# Editing a nanobody against a Prevotella DUF4160 protein

The target was a DUF4160 domain-containing protein from unclassified Prevotella, possibly a single domain of it.

Target sequence: MPTLFIIFGFRFMFYSNDHTPIHIHVIKDGCEAKYNVEPVELVFNHGFKRHDLSLIESIVLENKEIIIERWHSYFNK

Starting nanobody, numbered sequentially along the chain: QVQLQESGGGLVQAGGSLRLSCAASGTLFNINAMGWYRQAPGKERELVAGITTGGYIVYADSVKGRFTISRDNAKNTVYLQMNSLKPEDTAVYYCAVEDVDAESYLRFTIYWGQGTQVTVSS

Predicted complex (target, then binder):
Amino acid sequence: MPTLFIIFGFRFMFYSNDHTPIHIHVIKDGCEAKYNVEPVELVFNHGFKRHDLSLIESIVLENKEIIIERWHSYFNK
Amino acid sequence: QVQLQESGGGLVQAGGSLRLSCAASGTLFNINAMGWYRQAPGKERELVAGITTGGYIVYADSVKGRFTISRDNAKNTVYLQMNSLKPEDTAVYYCAVEDVDAESYLRFTIYWGQGTQVTVSS
């Protein structure tokens, strides 16, 4: 379960699950969310407030291409 | 010790532009990210924009499309190009440097600049 990056406390990770759609998990301060990346879409949220979800979505959108490239590299697909 | 040198703030008319810069120096272990937060009177300090050493970027929704963050790795300097400024962008802008223990990813520290005032008049 590699950490892809951390940015101002938000930890973005891939879990062991390689099912499509391409997805990423984000963790901060005991909160967790999962986003699909194609398209960018919140799958679930445990504890993040609306402001934090807005930032997380912005991060996923801004870095979409890099996240997809790293997903393929990690899962060898 | 970490030292942050901020510049570029000031007074500008709505629709105008400013460029903020922040140079980091001193003993910096594991610089992970640099960026800006801002704080308007009566409001909480909020993340405006950030960039990691690996090139991952964040923008607040309120500035997306108008602000551009960039960095100069050779100078340990981050820049915020602020275009199409609005009165709502008026705030003290604080440079932020995130230092993360690369081994644990459990310890991180944000170092703060002194702040620079940005005032956008209508």

Nothing here was measured experimentally; all structures and effects on binding are computational predictions.

## Design 1: M34I/E98R

M34I/E98R was predicted to diminish binding greatly, and the model could not place the nanobody reliably. Met34 in CDR1 had only grazed the target's Phe8. Glu98 in CDR3 had rested against that ring and hydrogen-bonded to the target backbone at Phe8 and Gly9. A carboxylate accepts hydrogen bonds, whereas the longer, positive arginine donates them, so Glu98 seemed the likelier loss, though the edits were not separated.

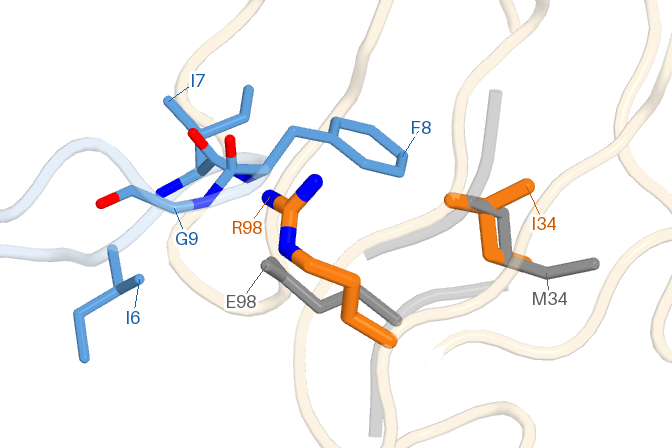
M34I/E98R laid onto the earlier pose, with old side chains in gray, new ones in orange and target Ile6, Ile7, Phe8 and Gly9 in blue. Dashes in these pictures mark polar contacts in a single prediction; the discussion ignores those that don't recur across predictions.

## Design 2: G50R/Y56R

With G50R/Y56R in CDR2, the modelled interface deteriorated badly, leaving no trustworthy pose. Gly50 had sat just within reach of target Ile7 and Phe8, and Tyr56 had covered target Leu4, Phe5, Asn63 and Ile66. Both sites were largely nonpolar, so either arginine could have brought a charge to a surface unable to satisfy it.

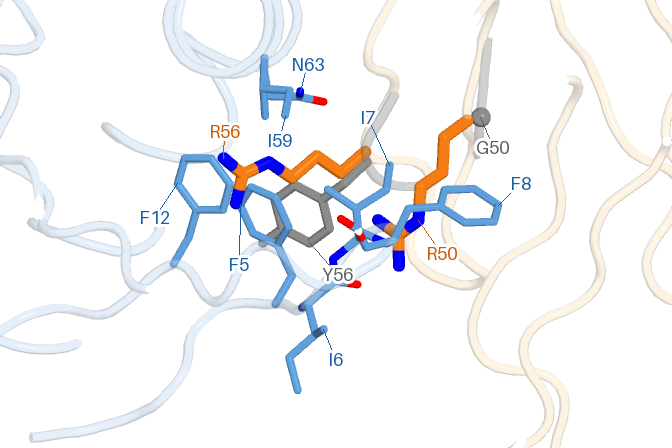
G50R/Y56R overlaid on the earlier pose, near target Phe5, Ile7, Phe8, Ile59 and Asn63.

## Design 3: I57A/Y59S

I57A/Y59S was inferior to the starting design by the score. Both CDR2 residues had leaned on Glu62 in a target helix. Ala57 kept the backbone hydrogen bond to target Asn63 but no longer reached Glu62. Ser59 hydrogen-bonded to Glu62 through both backbone and side chain, giving up the tyrosine's backbone bond to target Ser58.

Elsewhere, the nanobody's Asp61 gained a bond to Ser58, and its Tyr105 lost packing with target Arg11. The new polar contacts apparently did not repay the lost side-chain coverage.

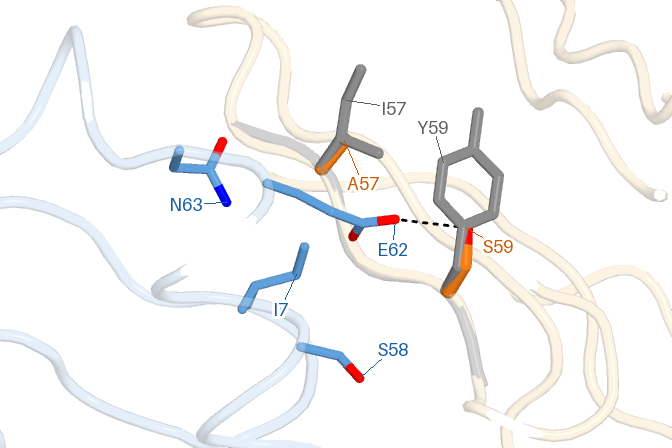
I57A/Y59S beside target Ser58, Glu62 and Asn63.

## Design 4: G35L/Y56M

By the model, G35L/Y56M was far less likely to bind, and no dependable complex emerged. Gly35 in CDR1 had lain at the edge of target Phe8, where a leucine may not have fitted. Methionine kept position 56 hydrophobic but replaced a flat, rigid ring with a flexible chain. Either edit could have been responsible.

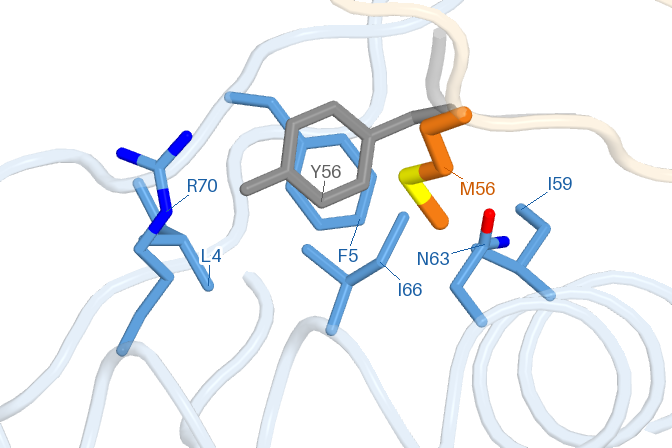
Y56M superimposed on the earlier pose, with target Leu4, Phe5, Asn63 and Ile66.

## Design 5: F108L

F108L was predicted to boost binding and became the running best. Phe108 in CDR3 had lain against target Gly9, whereas Leu108 met Ile6 on the neighbouring strand. Isoleucine offers an aliphatic side chain to nestle against and glycine offers none, which plausibly explained the gain. It came even though the nanobody's Tyr105 lost its packing with target Arg11.

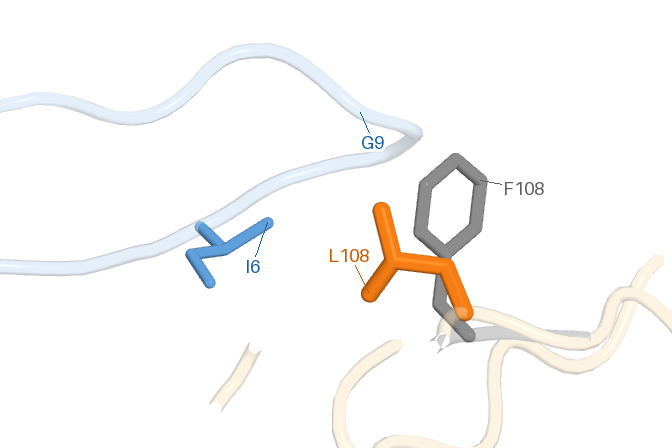
F108L with target Ile6 and Gly9.

## Design 6: G35V/I57Q

Added to the running best, G35V/I57Q was far inferior by the score, and its placement was uncertain. Valine put a branched side chain where Gly35 had skimmed target Phe8, raising the possibility of crowding again. Glutamine replaced the compact Ile57, which had touched target Glu62, with a flexible polar group. Its backbone could in principle still have bonded to Asn63, but there was no reliable structure to check.

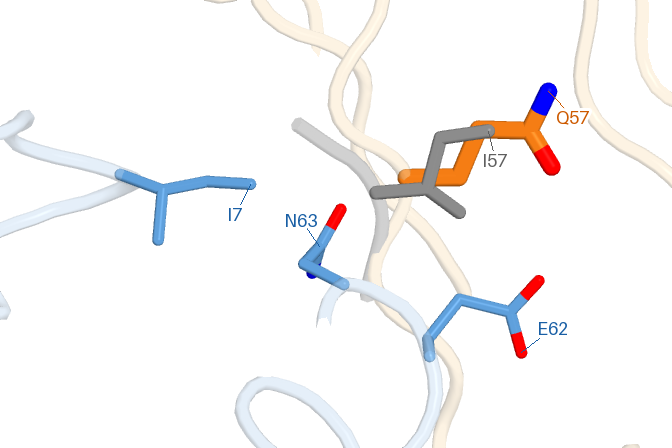
I57Q laid onto the earlier pose, near target Ile7, Glu62 and Asn63.

## Design 7: N32P/Y105R

N32P/Y105R made the modelled interface deteriorate sharply, with no convincing docked arrangement. Asn32 in CDR1 had hydrogen-bonded to the backbone of target Ile6, while Tyr105 in CDR3 had rested on the same residue. Proline cannot reproduce asparagine's side-chain bond, and it constrains the loop. Arginine at 105 also put a positive charge in the vicinity of target Arg11, so there was more than one possible cause.

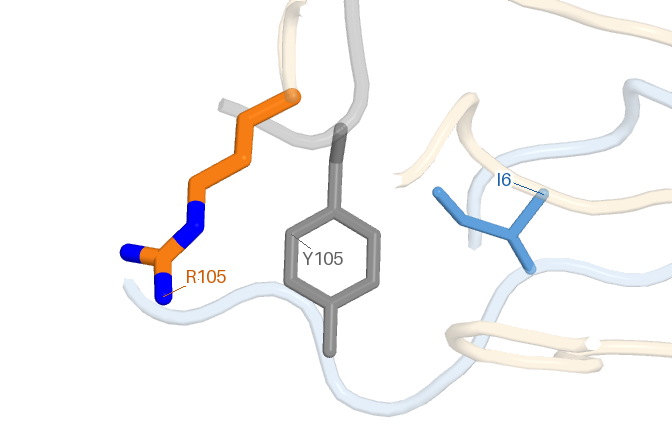
Y105R overlaid on the earlier pose, beside target Ile6.

## Design 8: A33V/I57L

The model judged A33V/I57L much less likely to bind and did not settle on a credible pose. Both edits looked conservative. However, Ala33 in CDR1 already touched target Phe8, so valine's extra methyl groups may have had nowhere to go. Leucine preserved the size and hydrophobicity of Ile57 beside target Glu62 but moved the branch point. Shape could have mattered at either site.

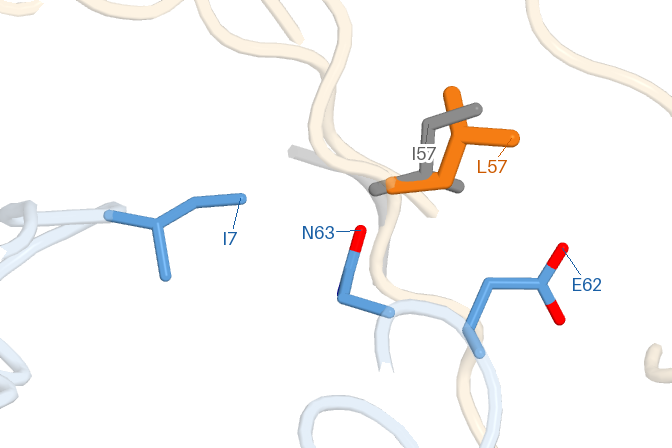
I57L placed on the earlier pose, with target Ile7, Glu62 and Asn63.

## Design 9: V58A/L106S

V58A/L106S was superior by the score and joined F108L in the running best. Val58 in CDR2 had contacted target Ile7 and Ile59, and the smaller alanine kept only Ile59. Leu106 in CDR3 had made no persistent contact, while Ser106 brushed target Arg11. The nanobody's Ile110 also regained a contact with target Phe8 that it had made at the start.

Trimming position 58 may have let the surfaces settle together, or serine may have better suited the polar surroundings of Arg11. The contacts did not decide between these readings.

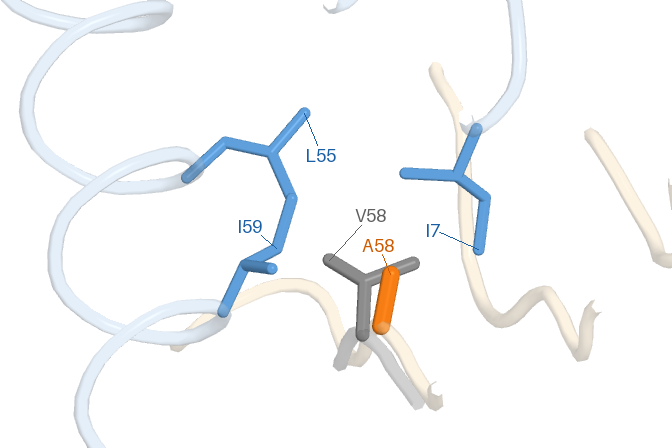
V58A among target Ile7, Leu55 and Ile59.

## Design 10: G35A/Y56F

G35A/Y56F was predicted to diminish binding substantially relative to the new running best. Ala35 made fuller contact with target Phe8 than glycine had, but the nanobody's framework Leu47 lost touch with that ring. Phe56 still covered target Leu4, Phe5, Asn63 and Ile66, but lacked the hydrogen bond that Tyr56 made to Arg70 in the running best. The missing hydroxyl or a subtle crowding of Phe8 could have contributed.

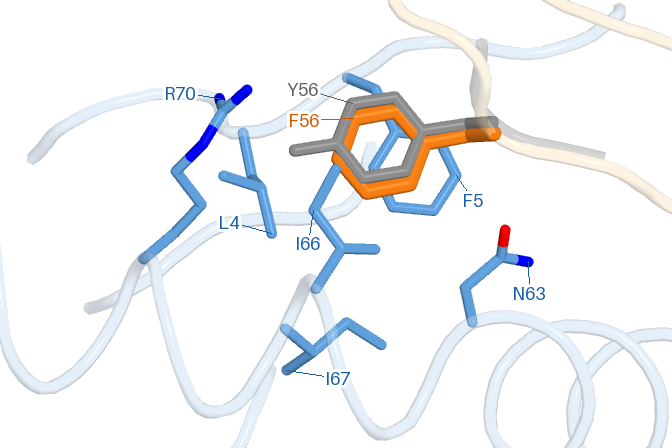
Y56F with target Leu4, Phe5, Asn63, Ile66 and Arg70.

## Design 11: T52V/I57S

T52V/I57S came out far inferior by the score, despite little change in contacts. Val52 in CDR2 lay against target Ile7 as the similarly shaped threonine had, only without a hydroxyl. Ser57 kept the backbone bond to target Asn63 but lost contact with Glu62, as alanine had earlier. That recurring loss suggested a role for the Ile57 side chain, though it did not fully explain so large a drop.

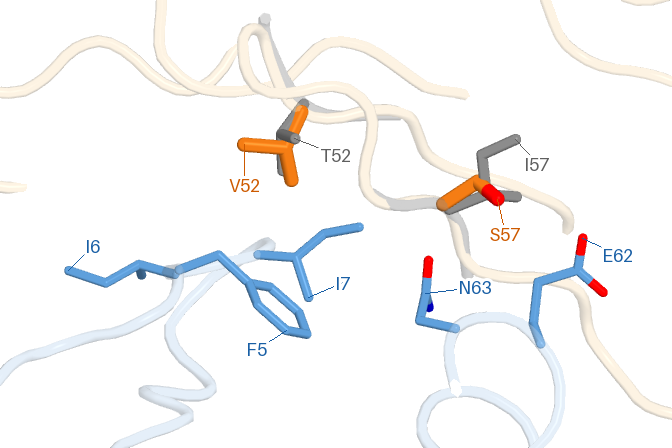
T52V/I57S near target Ile7, Glu62 and Asn63.

## Design 12: Y56F/A96N

The modelled interface deteriorated markedly with Y56F/A96N. Phe56 retained the tyrosine's packing and touched target Arg70, but could not hydrogen-bond to it. Ala96 in CDR3 had sat against target Phe8, and the larger, polar asparagine made no lasting target contact.

The disturbance spread through the nanobody. Ala33 left Phe8, Glu98 lost its bond to the Phe8 backbone, and Tyr59 lost its bond to target Ser58. New contacts from Ala58, Lys64 and Tyr105 to target Phe8, Ser58 and Thr3, respectively, did not compensate. The pattern suggested that the pocket around Phe8 had been distorted.

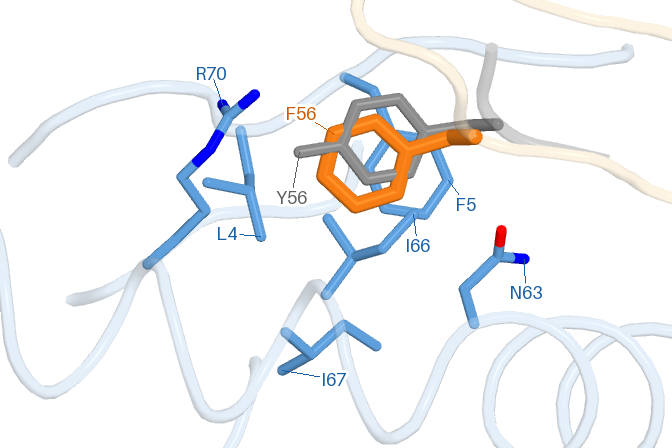
Y56F beside target Leu4, Phe5, Asn63, Ile66 and Arg70.

## Design 13: G50A/Y105P

G50A/Y105P was more likely to bind, by the model, and both edits were carried into the running best. Where Gly50 had only skirted target Ile7 and Phe8, the alanine methyl sat against both, although the nanobody's Leu47 lost contact with Phe8. Tyr105 had by then ceased to touch the target consistently, and proline made no regular contact either.

Position 50 seemed to have room for a methyl group, though perhaps not for the arginine tried earlier. Proline may also have helped by stiffening CDR3, so neither edit could take sole credit.

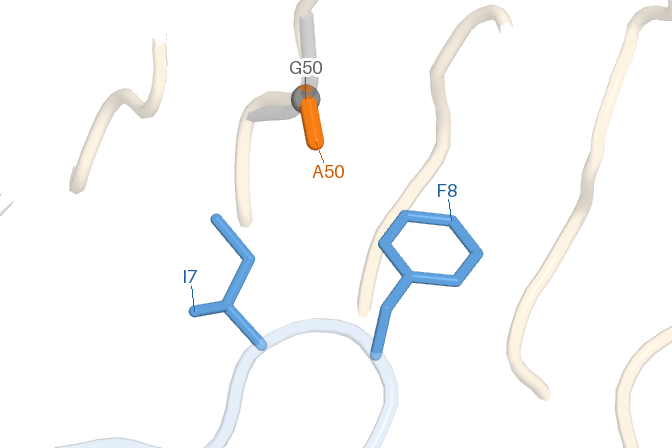
G50A with target Ile7 and Phe8.

## Design 14: Y56N/L108W

Y56N/L108W was predicted to diminish binding severely. Asn56 still touched target Phe5 and made a hydrogen bond to Asn63, but no longer reached Leu4 or Ile66. Trp108 contacted target Ile6 as leucine had, finding no new partner for its bulk. The shrunken hydrophobic coverage at position 56 was the more visible defect.

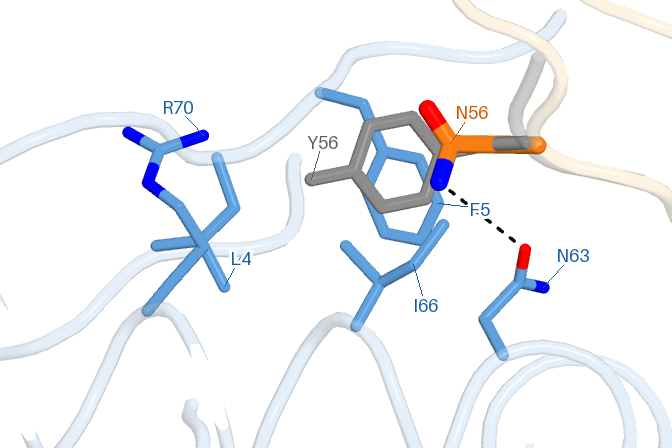
Y56N facing target Leu4, Phe5, Asn63 and Ile66.

## Design 15: Y56T

On its own, Y56T was far inferior to the running best by the score. Threonine kept only target Phe5, losing Leu4, Asn63 and Ile66, and the nanobody's Tyr59 also slipped away from target Glu62. This isolated edit showed that position 56 mattered in its own right. The tyrosine spanned a target strand and helix, and threonine was presumably too short to bridge them.

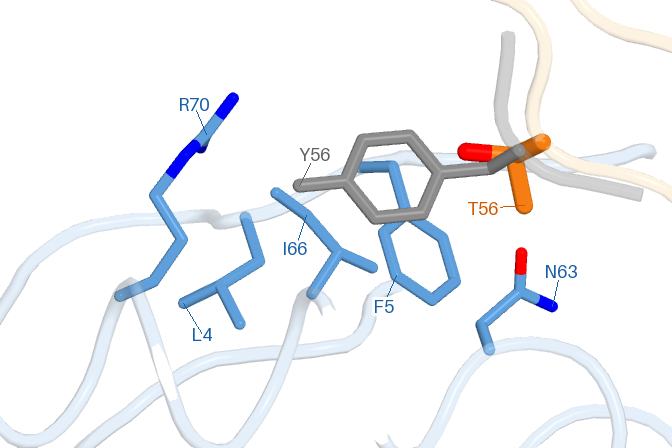
Y56T with target Leu4, Phe5, Asn63 and Ile66.

## Design 16: G35R/Y56H

G35R/Y56H was far less likely to bind, by the model, and yielded no reliable pose. Arginine put a long, charged side chain where Gly35 had bordered target Phe8. Histidine kept a ring at position 56, but a smaller and more polar one than the tyrosine that had covered target Leu4, Phe5, Asn63 and Ile66. Both edits were plausible liabilities.

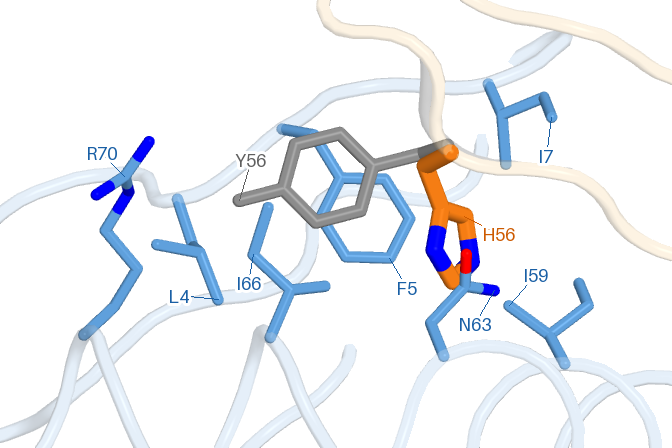
Y56H superimposed on the earlier pose, near target Leu4, Phe5, Asn63 and Ile66.

## What the predictions favored

The overall best was design 13, carrying G50A/V58A/Y105P/L106S/F108L. It was far superior to the start by the score, and its interface was modelled with confidence.

Final sequence: QVQLQESGGGLVQAGGSLRLSCAASGTLFNINAMGWYRQAPGKERELVAAITTGGYIAYADSVKGRFTISRDNAKNTVYLQMNSLKPEDTAVYYCAVEDVDAESPSRLTIYWGQGTQVTVSS

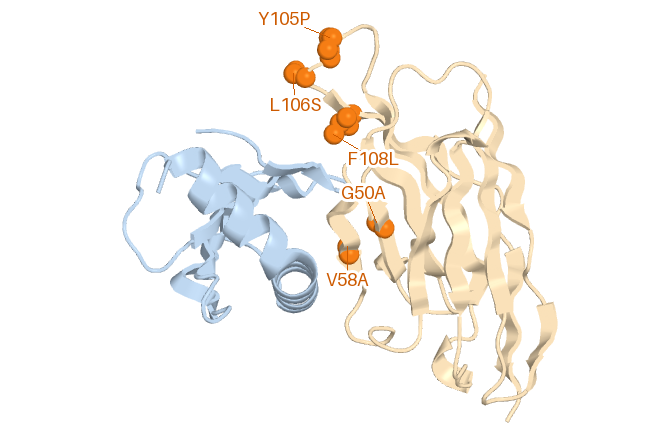
The final complex, with the target in pale blue, the nanobody in pale orange and side chains that differ from the start as orange spheres.

The predictions favored a close, mostly nonpolar fit around the target's loop residue Phe8, supplied by the nanobody's Ala33, Tyr37, Ala50, Ala96, Glu98 and Ile110. Small residues suited this pocket, with alanine at 33, 50 and 96 and glycine at 35. Along the adjoining target strand, Thr52 met Ile7, and leucine at 108 was preferred to phenylalanine, reaching Ile6. Asn32 and Glu98 provided hydrogen bonds to the target backbone at Ile6, Phe8 and Gly9.

On the helical side, the model favored tyrosine at 56, spanning target Leu4, Phe5, Asn63 and Ile66. Every design that replaced it fared far worse, even with phenylalanine, although only threonine was tested alone. The nanobody's Ile57 and Tyr59 lay against target Glu62 while their backbones bonded to Asn63 and Ser58. Its Ala58 and Leu47 met the target's Ile59 and Leu55, and its Asp61 bonded to Ser54. Positions 105 and 106 accepted proline and serine with little direct contact.

Above all, the predictions argued against replacing Tyr56. With less certainty, because the edits came in pairs, they also disfavored changing Ile57 or Tyr59, removing the hydrogen-bonding side chains at 32 and 98, adding any side chain at 35, and crowding target Phe8 with bulky or positively charged residues.